Changes to a minibinder against the phosphatase YwlE

The surface covered by the binder was a group of loops and adjoining helices on YwlE, a low molecular weight protein-tyrosine-phosphatase from Peptoniphilus. Every structure and outcome described here was computed rather than measured.

Target sequence: MKVLYICTGNTCRSPMAKLLAEVEADKKGIALSARSRGMAAHEGDALSMGALKVLAEEGIDGSFHRAKTVTDEDIEWADVIYAMTHTMAENLKRGWPQAADKIRPFAEIDIVDPFGGSLEIYRRAKDRIKETIEENMKGEAE

Starting binder, 66 residues: SSEETLRELRERYERLQRNYRNITGFLARFGPDDPEQARQARRLLEKNDRDMPEFAREFAEFRRRQ

Predicted complex (target, then binder):
Amino acid sequence: MKVLYICTGNTCRSPMAKLLAEVEADKKGIALSARSRGMAAHEGDALSMGALKVLAEEGIDGSFHRAKTVTDEDIEWADVIYAMTHTMAENLKRGWPQAADKIRPFAEIDIVDPFGGSLEIYRRAKDRIKETIEENMKGEAE
Amino acid sequence: SSEETLRELRERYERLQRNYRNITGFLARFGPDDPEQARQARRLLEKNDRDMPEFAREFAEFRRRQ
């Protein structure tokens, strides 16, 4: 299954979701191919320091991540597209109406953008992302 | 090597140009509908604009050595 995670800058929420999803899929024996992108990335940027640190607390090395802006090829590649907020999901559907049926908000309640926040805010975002991935994968495994 | 350096400079220039187009395009198309995303995109655009003068200085220095 090919999953695309999207946020704005691709340095916080969407790369955390991708990397956490890869770990969870491995644990569950689920076939997953994941990408993360931004709607308006500064391409080449590393993960924010907060994202890097909270992923390291999960045993995940995020140091190879480089921010990328979403392309038409990424949209076509995906089986499911998770936008990190409801408004992002609606914007993506407007930008790619042909893909609207595979574009979904990631969570019922939007996950707060941790950018510029404390490490604790990054941990809360990471925890919410991890829980959401586990919930989404229960549906996939069934 | 000079060839590797030129390739890296060219790739960096192309990335900065792509970022400018992508971010300004995003702001024009979606900015009015999502003020939070627009604020984030503007911060990233400001970062990209700061990187452009630095690149210009590096490229001029590289050319002087050729």
């Amino acid at each position: 299954m090919k999953v695309l995670y999207i946020c704005t800058g691709n340095t916080c929420r969407s790369p955390m979701a991708k990397l956490l999803a890869e770990v969870e899929a491995d644990k569950k024996g689920i076939a997953l191919s994941a990408r993360s992108r931004g709607m308006a990335a500064h391409e080449g940027d590393a993960l924010s320091m907060g994202a890097l640190k909270v992923l390291a607390e999960e045993g995940i090395d995020g140091s190879f991540h480089r921010a990328k802006t979403v392309t038409d090829e990424d949209i076509e590649w995906a089986d499911v597209i998770y936008a990190m907020t409801h408004t992002m999901a609606e914007n993506l559907k407007r930008g790619w109406p042909q893909a609207a049926d595979k574009i979904r908000p990631f969570a019922e309640i939007d996950i707060v953008d941790p950018f510029g926040g404390s490490l604790e805010i990054y941990r809360r975002a990471k925890d919410r992302i991890k829980e959401t991935i586990e919930e989404n994968m229960k549906g996939e495994a069934e | 090597s000079s060839e590797e350096t030129l390739r890296e400079l060219r790739e960096r220039y192309e990335r900065l140009q792509r970022n400018y187009r992508n971010i300004t395009g995003f702001l024009a198309r979606f900015g009015p509908d999502d003020p939070e995303q627009a604020r984030q995109a503007r911060r990233l655009l400001e970062k990209n604009d700061r990187d452009m003068p630095e690149f210009a200085r590096e490229f001029a220095e590289f050319r002087r050595r050729q």

The binder's first helix ran along the target's Met39 to Glu43 loop and reached Arg94. Its second helix faced the target's Thr8, His42, Asp45 and Phe115. Each variant was built on the baseline, the best design up to that point, and compared with it. All changes were to the binder.

The first variant combined p.Asn19Val and p.Asp33Trp. Asn19 had rested against target His42 and Glu43, hydrogen bonding to the Glu43 backbone, and Asp33 had formed a salt bridge with target Arg94. The variant was predicted to engage the target less strongly than the baseline did. Both new residues touched the same partners, but without the polar bonds, and binder Arg15 and Gln40 also lost hydrogen bonds. Nonpolar contact probably made a poor substitute.

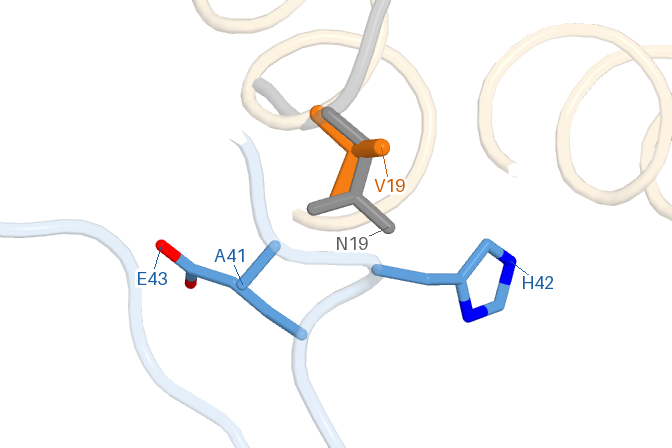
The p.Asn19Val change by target Ala41, His42 and Glu43, with the old side chain gray, the new one orange and target residues blue. In every panel, a dashed line is a polar contact in that particular model; the description keeps to bonds found in a majority of the models.

Next came p.Phe30Arg with p.Asp51Tyr. Phe30 had lain against target Met39, Asn91 and Arg94, while Asp51 had hydrogen bonded to target His42. With these introduced, predicted affinity fell sharply. No reliable pose emerged, leaving the cause uncertain, though an arginine beside Arg94 could have been repelled.

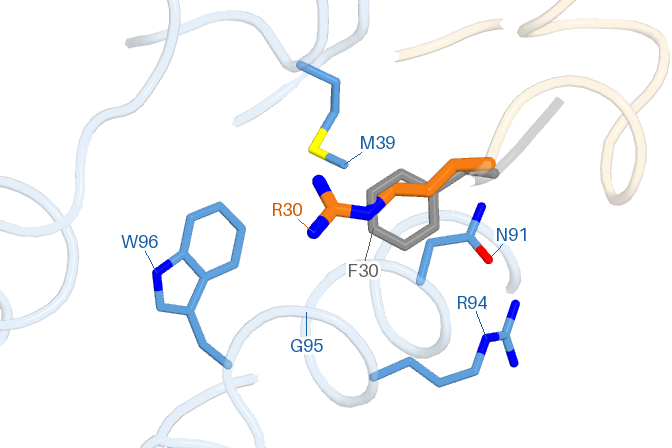
The p.Phe30Arg change by target Met39, Asn91 and Arg94.

In the p.Arg15His and p.Lys47Ala variant, the original arginine had hydrogen bonded to the target's Glu43 backbone, and the lysine had touched target His42 and paired with Asp45. Modelled binding dropped steeply, and the binder could not be placed with confidence. Shorter side chains may have fallen short of this acidic loop.

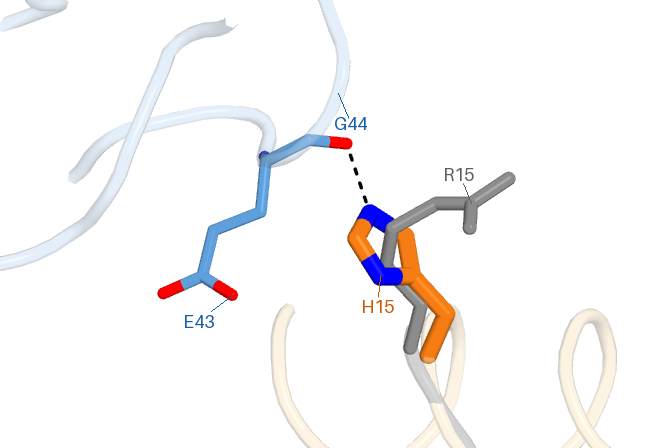
The p.Arg15His change by target Glu43 and Gly44.

The pair p.Asn19Gln and p.Ile23Tyr altered the asparagine bonded to target Glu43 and an isoleucine resting on target Ala40. This variant was predicted to engage far less strongly than the baseline did. Its placement was uncertain; both residues had grown and perhaps crowded the loop.

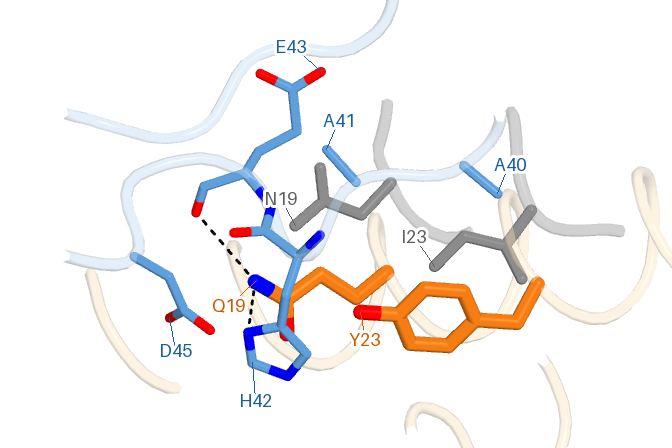
The p.Asn19Gln and p.Ile23Tyr changes by target Ala40, His42 and Glu43.

The changes p.Arg18Tyr and p.Asp34Tyr replaced the salt-bridge partner of target Glu43 and a loop residue touching target Thr87. With them, computed affinity fell greatly. There was no dependable complex to inspect, but the missing charge pair or the added bulk could have been responsible.

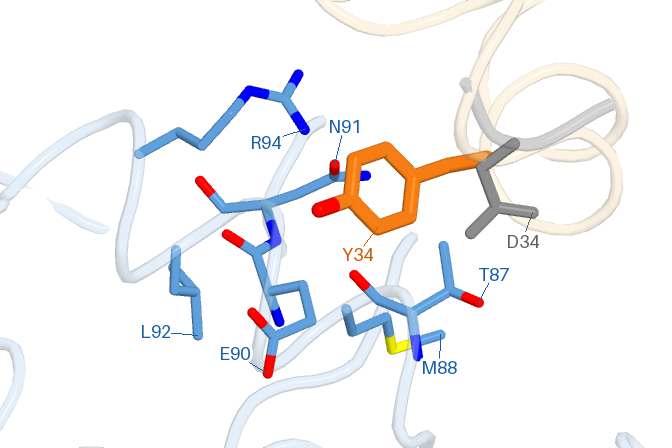
The p.Asp34Tyr change, overlaid on the baseline pose, by target Thr87, Asn91 and Arg94.

Another variant joined p.Arg15Leu to p.Asn48Leu. The old residues had hydrogen bonded to the target's Glu43 backbone and His42, respectively. Predicted binding dropped heavily, with no convincing pose. Leucine's side chain could make neither bond, a plausible cause.

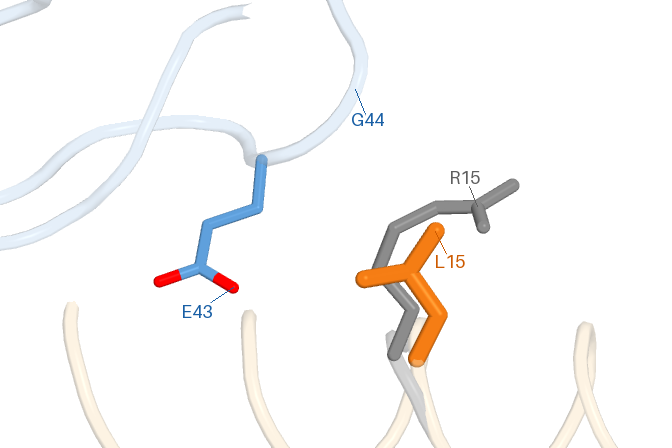
The p.Arg15Leu change by target Glu43 and Gly44.

The p.Asn19Gln change returned alongside p.Phe26Trp. Asn19 had contacted target His42 and Glu43, and Phe26 had covered target Met39 and Ala40. The variant was expected to engage much less strongly than the baseline did, and its orientation was unresolved. Both glutamine variants had now fared badly, hinting that length mattered at position 19, although neither isolated it.

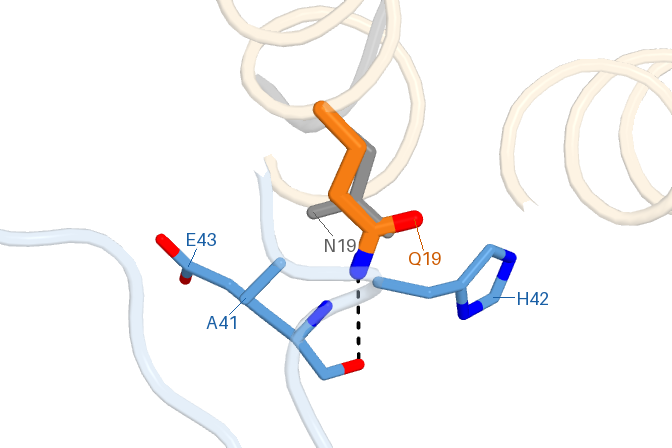
The p.Asn19Gln change by target Ala41, His42 and Glu43.

Then p.Ile23Phe was paired with p.Gln40Asn. Ile23 had sat on target Ala40, and Gln40 had hydrogen bonded to target Thr8. With these introduced, modelled affinity fell a long way. No trustworthy pose was found. As with tyrosine, an aromatic ring at position 23 may have been too large.

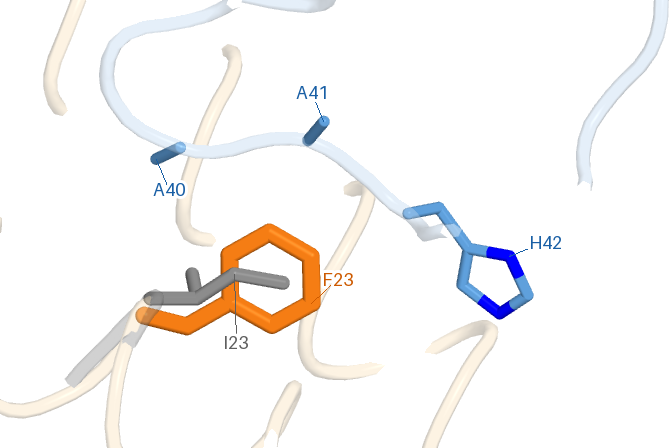
The p.Ile23Phe change by target Ala40, Ala41 and His42.

The combination of p.Asn19Tyr and p.Phe26Val revisited the residues lying over target His42 and Glu43, and over Met39 and Ala40. Computed binding dropped severely, without a settled arrangement. Tyrosine possibly disrupted the backbone hydrogen bond, while valine offered less nonpolar surface than phenylalanine.

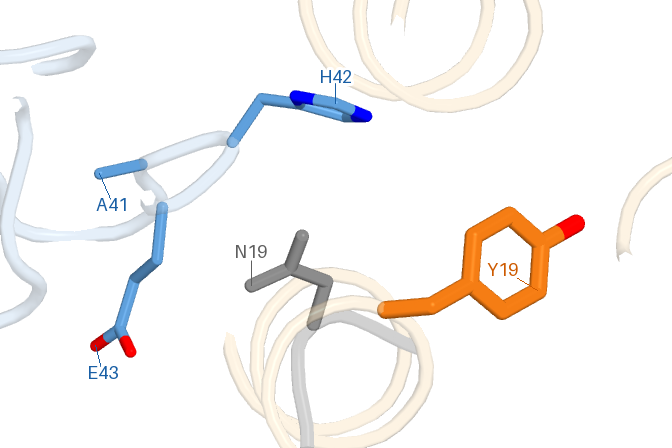
The p.Asn19Tyr change, overlaid on the baseline pose, by target Ala41, His42 and Glu43.

The changes p.Asp33Asn and p.Asp51Ser replaced the aspartates bonded to target Arg94 and His42. This variant was predicted to engage more strongly than the baseline did, and it became the new baseline. Asn33 hydrogen bonded to target Asn91, Ser51 only grazed His42, and binder Phe30 lost contact with Arg94. The salt bridge was evidently dispensable. Shedding negative charge may have suited a surface bearing several acidic residues.

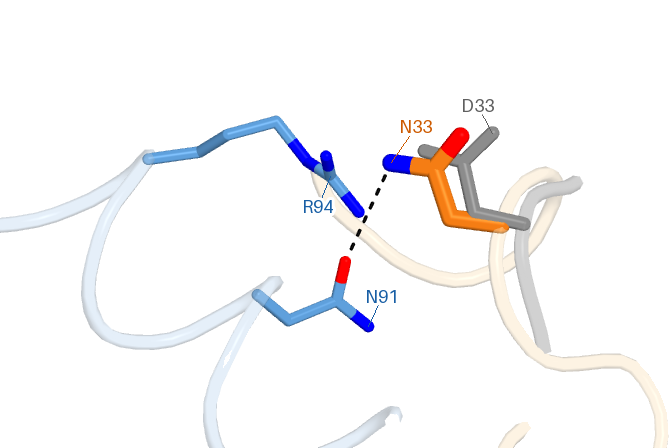
The p.Asp33Asn change by target Asn91 and Arg94.

On that background came p.Ile23Leu and p.Gln37Asn. Ile23 had touched target Ala40, while Gln37 had hydrogen bonded to target Thr8 and Asn91 and leaned on Met88. With these introduced, predicted affinity fell. Leu23 still met Ala40 and Asn37 still bonded to Thr8, but positions 37 and 33 both lost their bonds to Asn91. The shorter amide perhaps loosened that network without leaving room for anything to compensate.

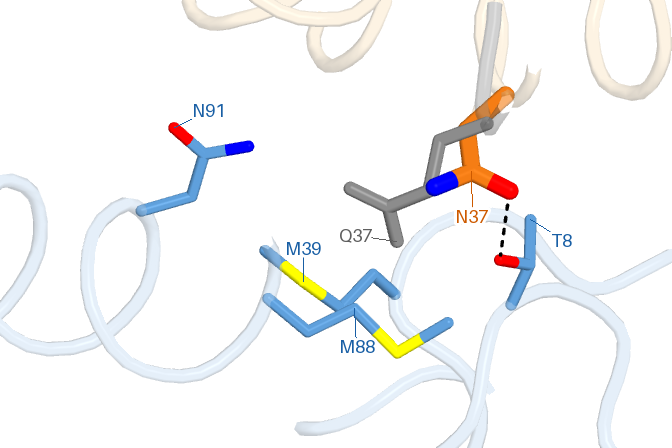
The p.Gln37Asn change by target Thr8, Met88 and Asn91.

The following variant carried p.Leu44Asn and p.Pro53Ala. In the baseline, Leu44 had merely brushed target Gly9, Ala40 and His42, and Pro53 had made no lasting target contact. Modelled binding rose, and both changes were kept. Asn44 hydrogen bonded to the Ala40 backbone and lay against His42, to which binder Ser51 now also bonded. The amide probably suited the exposed backbone, while Ala53, still away from the target, may have steadied the second helix by replacing proline.

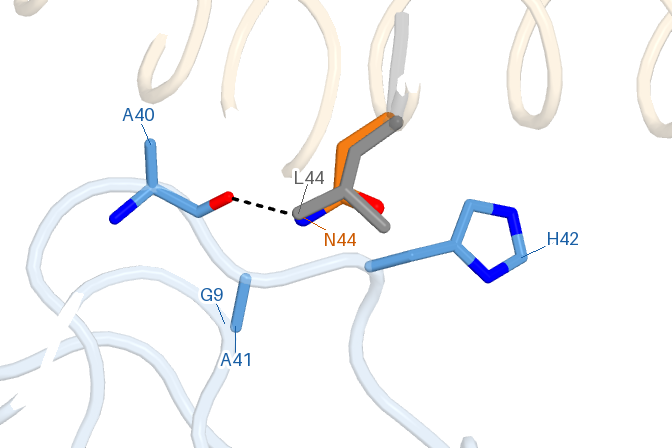
The p.Leu44Asn change by target Gly9, Ala40 and His42.

Next were p.Thr5Glu and p.Arg29Lys. Thr5 had lacked a persistent target contact, and Arg29 by then only skimmed target Arg94 and Gly95. The variant was predicted to engage about as strongly as the baseline did, and was not kept. The new residues were just as peripheral, which likely explained the indifference.

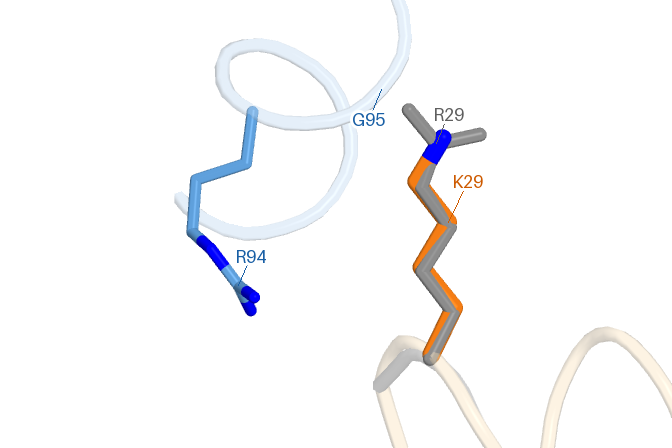
The p.Arg29Lys change by target Arg94 and Gly95.

The pair p.Gln37Gly and p.Gln40Ser shortened neighbors on the second helix. Gln37 had contacted target Thr8, Met88 and Asn91; Gln40 had touched Thr8 and, in this baseline, hydrogen bonded to target Asp113. With these introduced, computed affinity rose, giving a new baseline. Gly37 scarcely reached Thr8, and Ser40 rested on it without the Asp113 bond. Elsewhere, binder Phe30 lost contact with target Gly95, but binder Phe26 reached Thr8, and binder Glu36 touched Asp113 and formed a salt bridge with target Arg13. Removing bulk apparently let the binder settle closer, outweighing the lost hydrogen bonds.

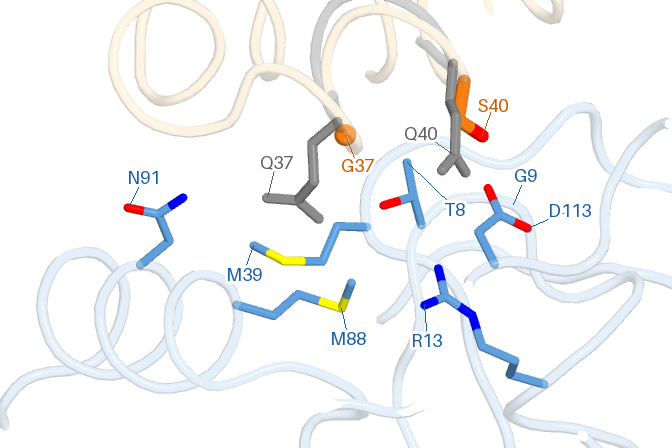
The p.Gln37Gly and p.Gln40Ser changes by target Thr8, Arg13, Asn91 and Asp113.

Then came p.Phe30Asn with p.Ser40Asn. Phe30 had lain on target Met39, Asn91 and Arg94, and Ser40 on target Thr8. Predicted binding dropped, and the baseline stood. Asn30, Asn40 and binder Asp34 gained hydrogen bonds to target Arg94, Asp113 and Asn91, respectively. However, position 30 no longer touched Met39, and binder Arg15 and the Arg29 backbone lost hydrogen bonds. The new polar contacts seemingly could not repay these losses.

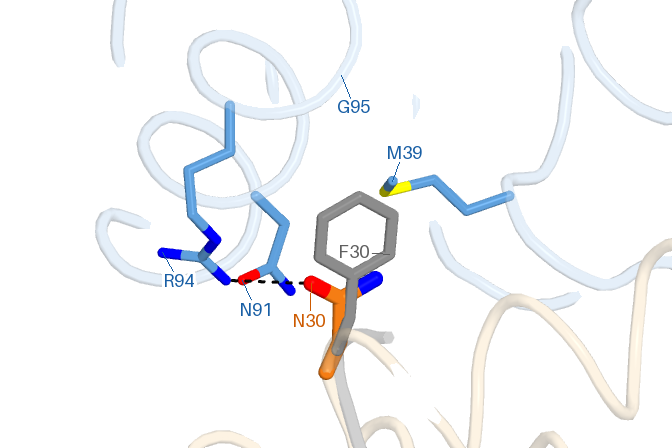
The p.Phe30Asn change by target Met39, Asn91 and Arg94.

The changes p.Ser40Thr and p.Lys47Met replaced the serine on target Thr8 and the lysine contacting target His42 and Asp45. The variant was expected to engage about as strongly as the baseline did, and was not adopted. Thr40 stayed on Thr8 and Met47 on His42, while the Asp45 salt bridge and binder Arg15's hydrogen bond disappeared. Covering His42 may thus have mattered more than charge at position 47, consistent with the earlier alanine variant.

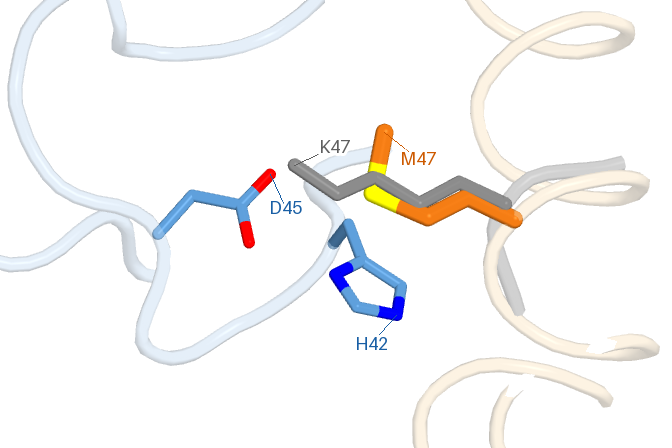
The p.Lys47Met change by target His42 and Asp45.

The best design carried p.Asp33Asn, p.Gln37Gly, p.Gln40Ser, p.Leu44Asn, p.Asp51Ser and p.Pro53Ala. It was predicted to bind far better than the starting binder, with a confidently modelled interface.

Final sequence: SSEETLRELRERYERLQRNYRNITGFLARFGPNDPEGARSARRNLEKNDRSMAEFAREFAEFRRRQ

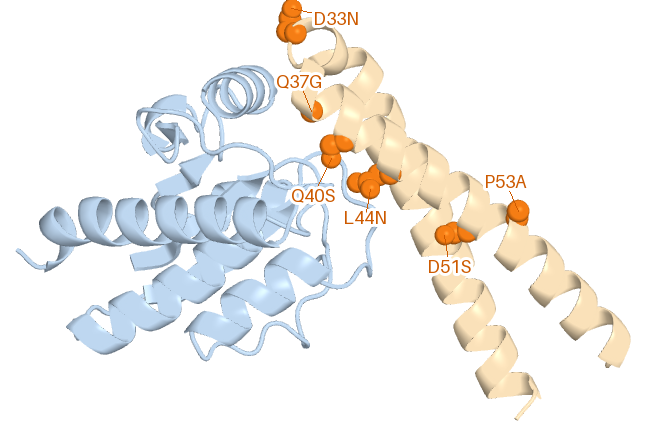
The whole final complex, with the target pale blue, the binder pale orange and side chains that differ from the start as orange spheres.

Because changes came in pairs, preferences at single positions remained inferences. The predictions favored polar partners around the target's Ala40 to Glu43 loop: binder Arg15, Arg18 and Asn19 at Glu43, Asn44 at the Ala40 backbone, and Asn48 and Ser51 at His42, with a long side chain at position 47. They favored nonpolar cover for target Met39 and Ala40 from binder Ile23, Phe26 and Phe30. Near target Thr8, they favored glycine at binder position 37 and serine or threonine at 40, with binder Glu36 reaching target Arg13. Neutral, polar Asn33 and helix-friendly Ala53 also accompanied predicted gains.

The predictions argued against aromatic rings at binder positions 19, 23, 33 and 51, against replacing Arg15, Arg18, Asn19 or Asn48, and against giving up either Phe26 or Phe30, even in exchange for added hydrogen bonds.